# Fitting a helical minibinder to a Mut7-C surface

A surface that mixes oily and charged side chains poses a chemical problem: a binder must cover the first kind without stranding the second away from water. Here that surface belongs to a Mut7-C RNAse domain-containing protein from a Marinimicrobia bacterium. All structures and outcomes below are computed, not measured.

Target sequence: MKFIADNMLGKLAKYLRALGYNCIYPPPENIDKIIEYIKKEDRIFITRSKKYTGQIEKSNIVILYSDKIDKQILELREKVKISYDPEKLFSRCLICNIEIFPVEKLDEKKNIPRRVFEYFKEFYKCPQCNRIYWMGGHTKRMTEKIEKIFKTLK

Starting binder, 65 residues: GIEAVEHFSPENVRIIFPGISVEVNIRGSSAELRRALRPLDAVQKVEAYLLIRMLRHRLDKAERQ

Predicted structure:
């Protein structure tokens, strides 16, 4: 299941990527290119705007009503059955939307502060932007929010 | 965080946290992993899955060479 998120949904796109979903953000500027992504890549378009009514088939669009991330995720779970799998959490770069891979050697970690490297052993790297991921403050907070949202629905 | 990892075989490990440890088969099914990791809190579970993913990657690479 793949997505494309409309403008102003950047936080949602980041959470979908954290869950392991491929989600394009920002969207292309015109609807013809959005439709091309839907058709060629089998994507669901996510928006809060009703201006796309009649232009995109209902099975390929989700219109969200809330501006709050926790309620947006609940709407997606209800409407398109997104799931939480802790095994897939943080398997994808939050910025580049591509799979991330283990950092194997210390010399690949030259941009990691020594204190972070000494306290954390599970480092992953985006091959496109070289961002390093580990279970630190921000990822811990996202994990806790995701768990709370999905635990409430179980 | 994870304090130590003890290997019993290429696939079977003990993951040691402060005050708790779990034993897993890193190539276990999702259900087997979920059961083995159940005692852990939410952050510990994700740390364990990140370690398991890394160990699987290393084992897969070693077996193909």
């Amino acid at each position: 299941m793949k997505f494309i998120a409309d403008n102003m949904l950047g936080k949602l796109a980041k959470y979908l990527r954290a869950l392991g979903y491929n989600c394009i953000y920002p969207p292309p500027e015109n609807i013809d290119k959005i439709i091309e992504y839907i058709k060629k890549e089998d994507r669901i378009f996510i928006t809060r705007s009703k201006k796309y009514t009649g232009q995109i088939e209902k099975s390929n669009i989700v219109i969200l009503y809330s501006d709050k991330i926790d309620k947006q995720i609940l709407e997606l779970r209800e409407k398109v059955k997104i799931s939480y799998d802790p095994e897939k959490l943080f398997s994808r770069c939050l910025i580049c939307n591509i799979e991330i891979f283990p950092v194997e050697k210390l010399d690949e970690k030259k941009n990691i502060p020594r204190r972070v490297f000494e306290y954390f052993k599970e480092f992953y790297k985006c091959p496109q932007c070289n961002r390093i991921y580990w279970m630190g403050g921000h990822t811990k907070r996202m994990t806790e929010k995701i768990e709370k949202i999905f635990k409430t629905l179980k | 965080g994870i304090e130590a990892v003890e290997h019993f075989s290429p696939e079977n490990v003990r993951i040691i946290f402060p005050g708790i440890s779990v034993e897993v088969n890193i190539r276990g099914s999702s259900a087997e992993l979920r059961r083995a990791l159940r005692p852990l809190d939410a952050v510990q579970k994700v740390e364990a899955y990140l370690l398991i993913r890394m160990l699987r990657h290393r084992l897969d690479k070693a077996e193909r060479q």

Each step mutates the working design, meaning the best binder so far.

## The face of the binder's second helix

Q: Would p.Ala42Leu/p.Val46Leu/p.Leu50Ala/p.Arg53Glu make a stronger or weaker binder?

A: Much weaker, by prediction, with no reliable placement. Binder Val46 and Leu50 normally cover target Phe90 and Tyr124, while binder Arg53 hydrogen-bonds to the target backbone. Glutamate cannot donate those bonds, though no mutation is isolated here.

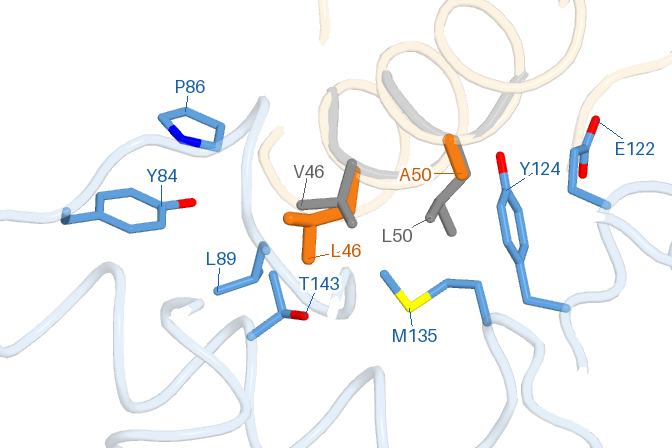
Mutations p.Val46Leu/p.Leu50Ala overlaid on the earlier pose, with old side chains gray, new ones orange and target residues, including Leu89 and Tyr124, blue. In every panel, a dashed line is a polar contact in that particular model; a bond that most other predictions lack is treated as absent in the text.

Q: Is p.Gly1Gln/p.Gly28Ala/p.Val46Leu/p.Leu50Phe expected to increase affinity?

A: No, a decrease is expected. Binder Gln1, Leu46 and Phe50 newly reach target Phe120, Thr143 and Trp134, respectively, while position 50 leaves target Glu122. These contacts do not explain the decline.

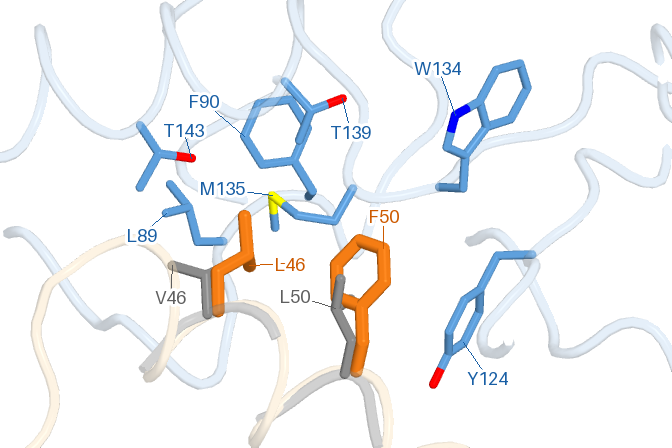
Mutations p.Val46Leu/p.Leu50Phe beside target Phe90, Trp134 and Thr143.

Q: Does p.Ile2Val/p.Glu3Arg/p.Ala42Lys/p.Arg56Ile improve on the working design?

A: No, a large setback is predicted, and the binding mode becomes uncertain. Isoleucine cannot keep binder Arg56's salt bridge to target Glu87, and lysine replaces a small contact with target Glu147. Either may contribute.

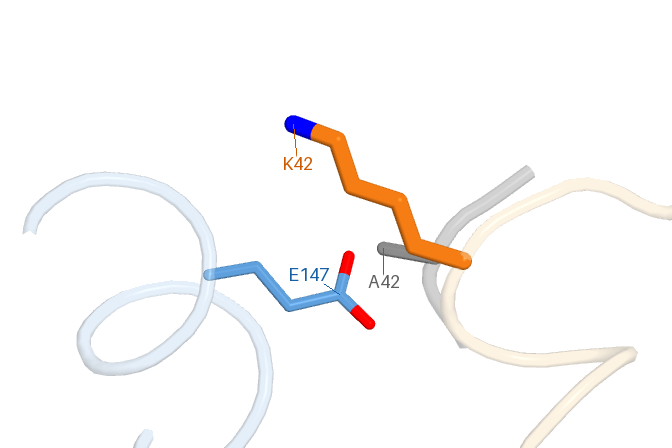
Mutation p.Ala42Lys beside target Glu147.

Q: Is binding increased, decreased or unchanged by p.Glu47Tyr/p.Tyr49Thr/p.Met54Phe/p.Arg56Met?

A: Sharply decreased in the model, with no convincing complex. Binder Tyr49's ring, which rests on target Pro86 and Glu87, is removed, and a rigid ring replaces flexible Met54. Both could spoil the fit.

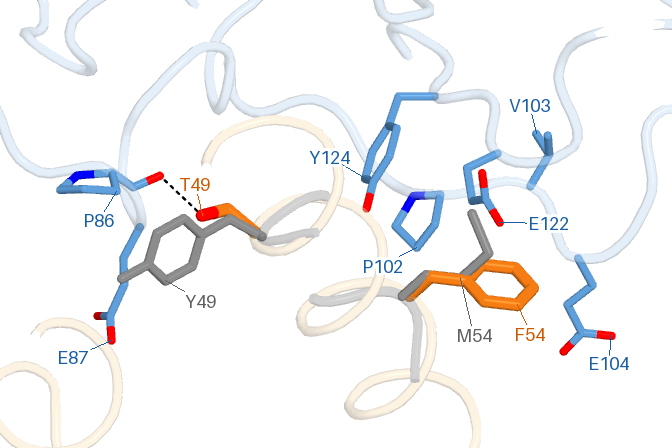
Mutations p.Tyr49Thr/p.Met54Phe with target Pro86, Glu87, Pro102 and Tyr124.

Q: Does binding drop with p.Ile2Met/p.Val46Glu/p.Leu50His?

A: Yes, predicted binding drops steeply, and the pose is unresolved. Binder Val46 sits against target Leu89, Phe90 and Met135, an oily patch where burying glutamate is probably costly.

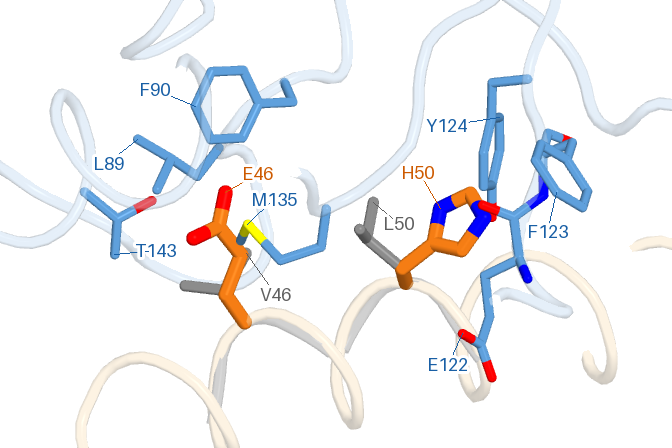
Mutations p.Val46Glu/p.Leu50His overlaid on the earlier pose, near target Leu89, Phe90 and Tyr124.

## Around target Glu122, Tyr124 and Pro102

Q: Would p.Met54Glu give a stronger or weaker candidate?

A: Far weaker, the prediction suggests, with no dependable pose. Binder Met54 lies against target Pro102, Glu122 and Tyr124. Glutamate likely sacrifices nonpolar contact while bringing like charges together.

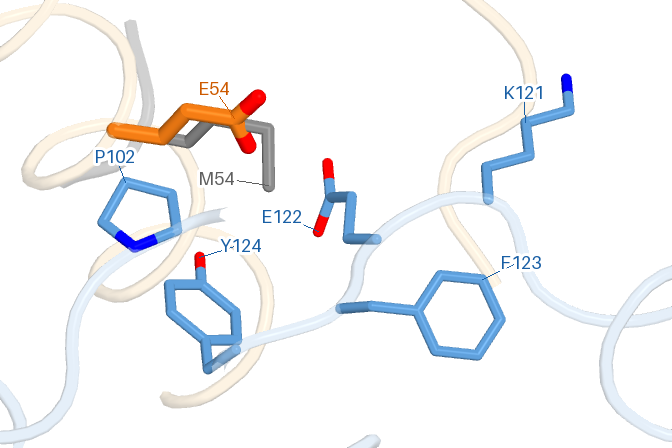
Mutation p.Met54Glu with target Pro102, Glu122 and Tyr124.

Q: Is p.Leu51Arg expected to raise affinity?

A: Yes, an increase is expected, and the mutation is kept. Binder Leu51 merely touches target Glu122, whereas arginine adds a salt bridge, the likely source of the gain. Elsewhere, binder Glu47 pairs with target Lys140, while binder Arg56 loses its bridge to target Glu87.

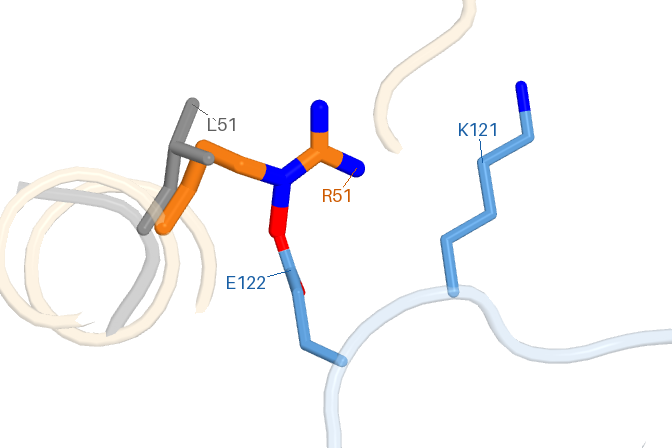
Mutation p.Leu51Arg beside target Lys121 and Glu122.

Q: Is p.Leu50Phe/p.Arg51Gln/p.Met54Ala an improvement over the working design?

A: Yes, a predicted improvement, and all three carry forward. Binder Phe50 adds contact with target Glu122 and Trp134. Binder Gln51 hydrogen-bonds to that glutamate, whose salt bridge passes to binder Arg58, and the small Ala54 still reaches target Pro102. Phe50 also appears in a variant that fares worse, so context seems to matter.

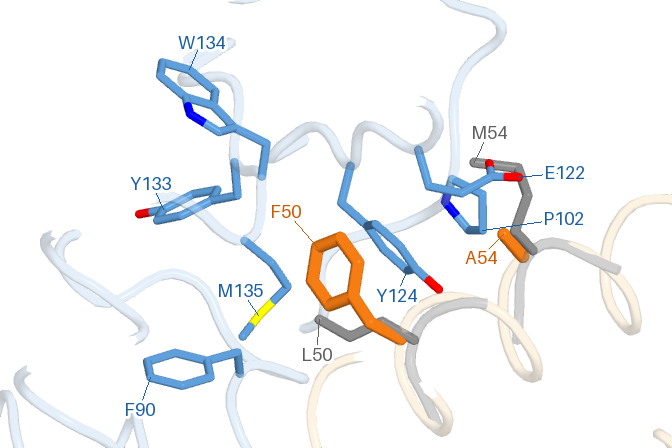
Mutations p.Leu50Phe/p.Met54Ala with target Pro102, Tyr124 and Trp134.

Q: Does p.Phe50Val leave binding increased, decreased or unchanged?

A: Decreased, as modelled. Valine keeps target Tyr124 and Met135 but falls short of Glu122 and Trp134. Its short reach and poorer helix-forming tendency may both count.

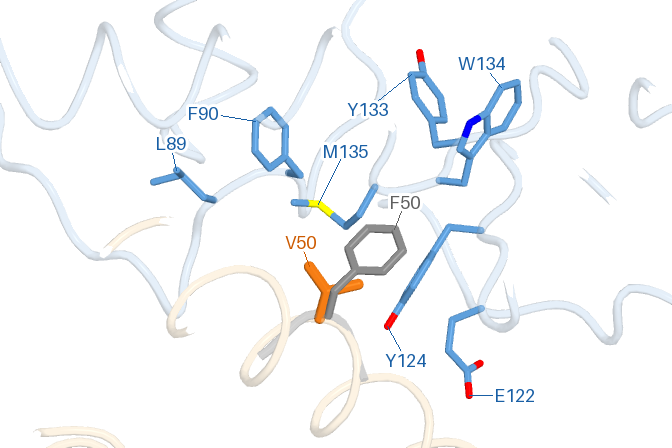
Mutation p.Phe50Val with target Tyr124, Trp134 and Met135.

Q: Does binding fall with p.His57Glu?

A: Yes, computed binding falls a long way. Both side chains touch target Pro102, and binder Arg58 loses its packing against target Glu104. So small a shift explains little, but repulsion from this acidic region is plausible.

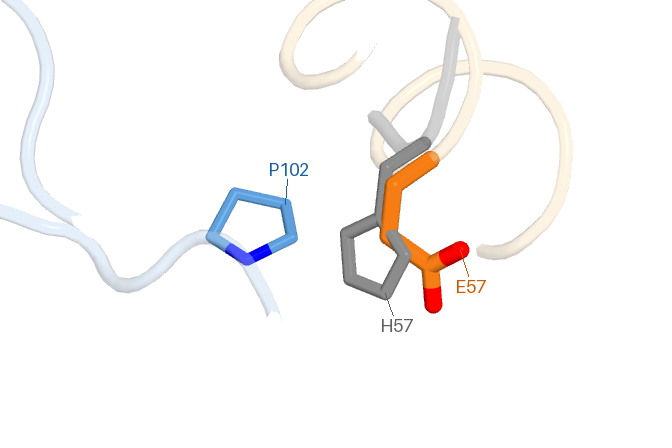
Mutation p.His57Glu beside target Pro102.

## Around target Pro86, Leu89 and Thr143

Q: Would p.Ile2Leu/p.Glu23Val/p.Ala42Phe/p.Phe50Leu bind more strongly or more weakly?

A: More strongly, by prediction, and it becomes the working design. Binder Ala42 touches only target Glu147, whereas phenylalanine also covers target Tyr84, Pro86, Leu89 and Thr143. Binder Leu50 gives up target Glu122 and Trp134, and binder Leu2 and Val23 make no lasting contact. The new ring is an attractive explanation, but the gain belongs to the group.

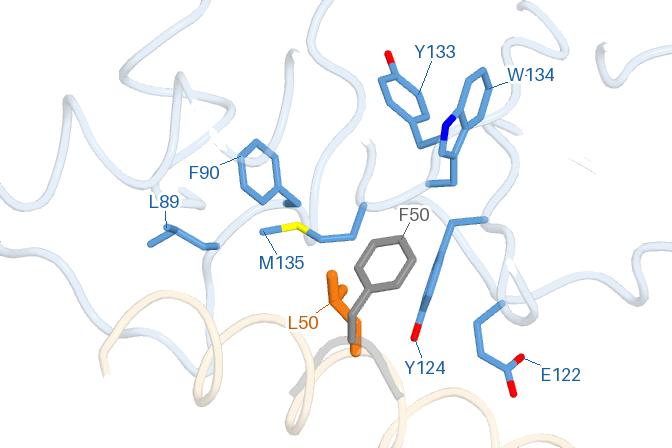
Mutation p.Phe50Leu with target Tyr124, Trp134 and Met135.

Q: Should p.Gly1Tyr/p.Lys45Phe/p.Val46Met increase affinity?

A: No, a large decrease is expected. Binder Tyr1 gains target Tyr119 and Phe120, and position 45 keeps target Pro86. However, binder Met46 loses target Phe90 and Met135, and binder Phe42 loses target Pro86 and Leu89. Added contact at the edge apparently cannot repay a disturbed center.

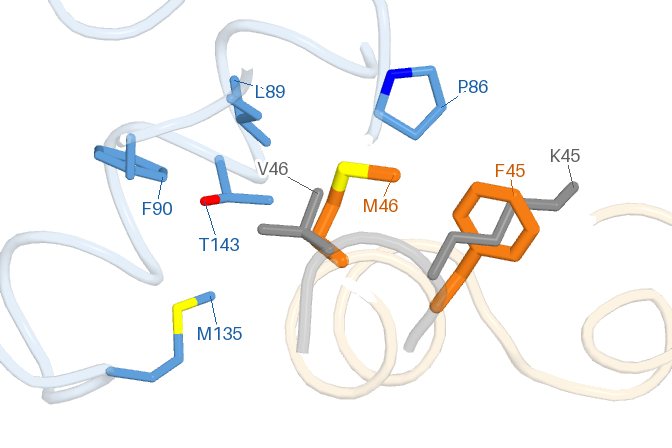
Mutations p.Lys45Phe/p.Val46Met with target Pro86, Phe90 and Met135.

Q: Does p.Phe42Ala/p.His57Tyr/p.Arg58Lys improve on the working design?

A: No, it is predicted to lose ground. Binder Tyr57 keeps target Pro102, and binder Lys58 keeps the bridges to target Glu104 and Glu122. Binder Ala42 retreats to target Glu147 alone, which supports a role for the ring without proving it.

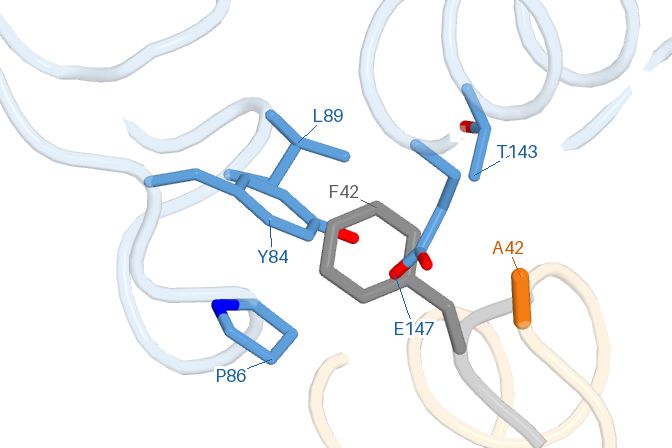
Mutation p.Phe42Ala with target Tyr84, Pro86, Leu89 and Glu147.

Q: Is binding increased, decreased or unchanged with p.Ser30Ala/p.Phe42Met/p.Val46Leu/p.Ala54Tyr?

A: Greatly decreased in the prediction, which settles on no trustworthy arrangement. Ser30, in the binder's first helix, gives up the hydroxyl that bonds to target Glu87. Larger side chains at binder positions 46 and 54 may also fit poorly.

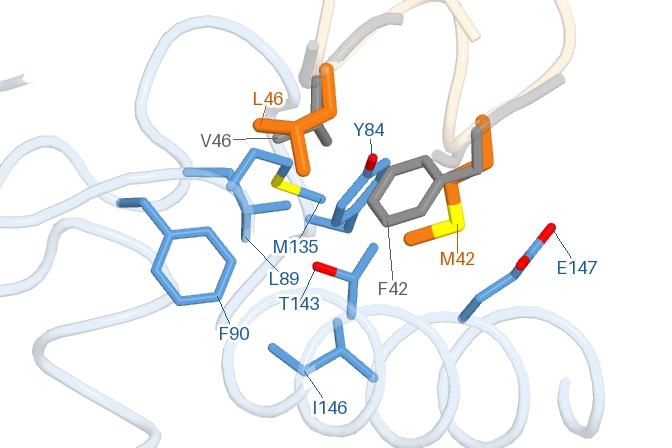
Mutations p.Phe42Met/p.Val46Leu with target Tyr84, Leu89 and Thr143.

Q: Does binding drop with p.Ser30Lys/p.Phe42His/p.Glu47Lys/p.Ala54Asp?

A: Yes, modelled binding drops heavily, leaving the placement in doubt. In the working pose, binder Lys47 would face target Lys140, and binder Asp54 would face target Glu122. Repulsion is a reasonable suspect, echoing p.Met54Glu.

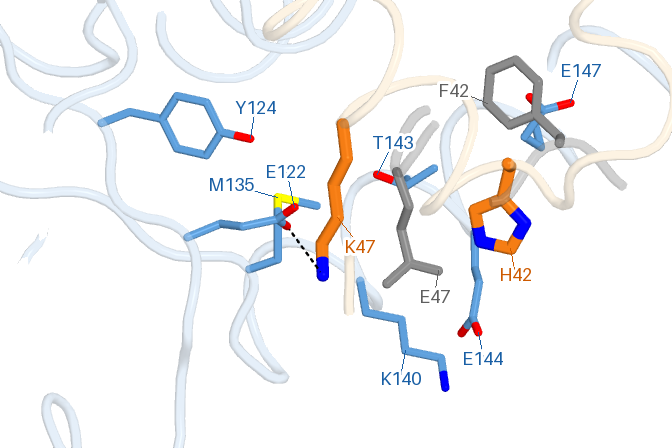
Mutations p.Phe42His/p.Glu47Lys with target Met135, Lys140 and Glu147.

## From target Phe90 to Pro102

Q: Would p.Arg53Val make a stronger or weaker candidate?

A: Much weaker, as computed, with no credible pose. Binder Arg53 lies along target Ser91 and Tyr124, and in several related models it hydrogen-bonds to the backbone of target Leu89. Valine presumably lacks the reach for the first role and has no side-chain donor for the second.

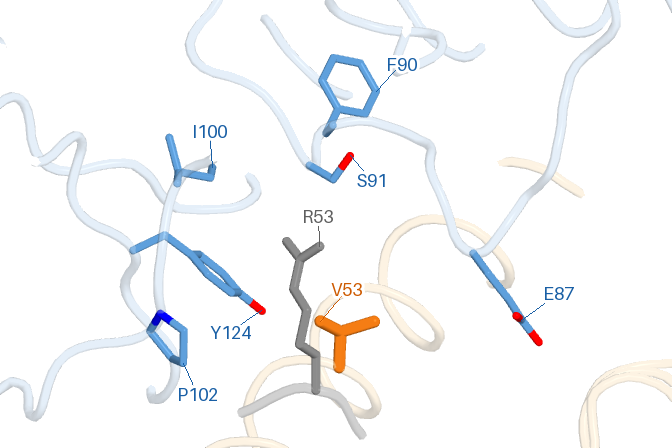
Mutation p.Arg53Val with target Phe90, Ser91 and Tyr124.

Q: Is p.Val46Thr expected to increase affinity?

A: No, a decrease is expected. Threonine keeps most of valine's neighbors but loses target Pro86, and binder Phe42 slips off target Pro86 and Leu89. Since the shapes are similar, placing a hydroxyl in an oily patch is the likely cost.

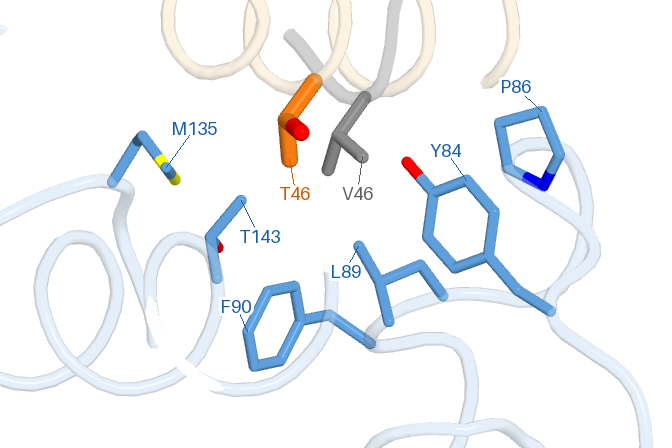
Mutation p.Val46Thr with target Pro86, Leu89, Phe90 and Met135.

Q: Is p.His57Met an improvement over the working design?

A: No, it is predicted to be on par, so histidine stays. Methionine also rests on target Pro102, suggesting that this contact needs no ring. Binder Val46 loses target Phe90, and binder Ala54 its backbone hydrogen bond to target Tyr124, without evident cost.

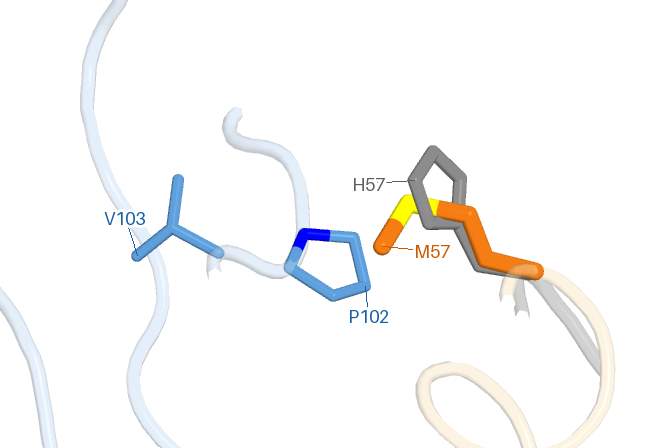
Mutation p.His57Met beside target Pro102 and Val103.

## The whole interface

The best design carries p.Ile2Leu/p.Glu23Val/p.Ala42Phe/p.Leu51Gln/p.Met54Ala relative to the start. It is predicted to bind far better, with a confidently modelled interface.

Final sequence: GLEAVEHFSPENVRIIFPGISVVVNIRGSSAELRRALRPLDFVQKVEAYLQIRALRHRLDKAERQ

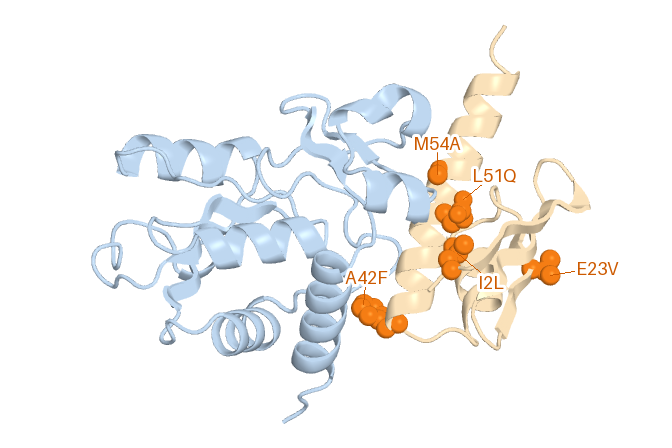
The final complex, with the target pale blue, the binder pale orange and side chains that differ from the start as orange spheres.

The predictions favor a helix with a nonpolar center. Binder Val46 suits the patch formed by target Leu89, Phe90 and Met135, and Phe42 on the binder appears to extend that coverage. Position 50 takes leucine or phenylalanine against target Tyr124, while binder Tyr49 covers target Pro86.

Around this center, they favor arginine at binder position 53, alanine or methionine at 54, and histidine or methionine at 57. The target's charges appear to want partners: binder Glu47 for target Lys140, arginine or glutamine at 51 for target Glu122, and a positive side chain at 58 for target Glu104 and Glu122.

The clearest predicted things to avoid, each tested alone, are glutamate at binder position 54 or 57, valine at 50 or 53, and threonine at 46. Larger residues at 46 also look unpromising, though they appear only alongside other mutations.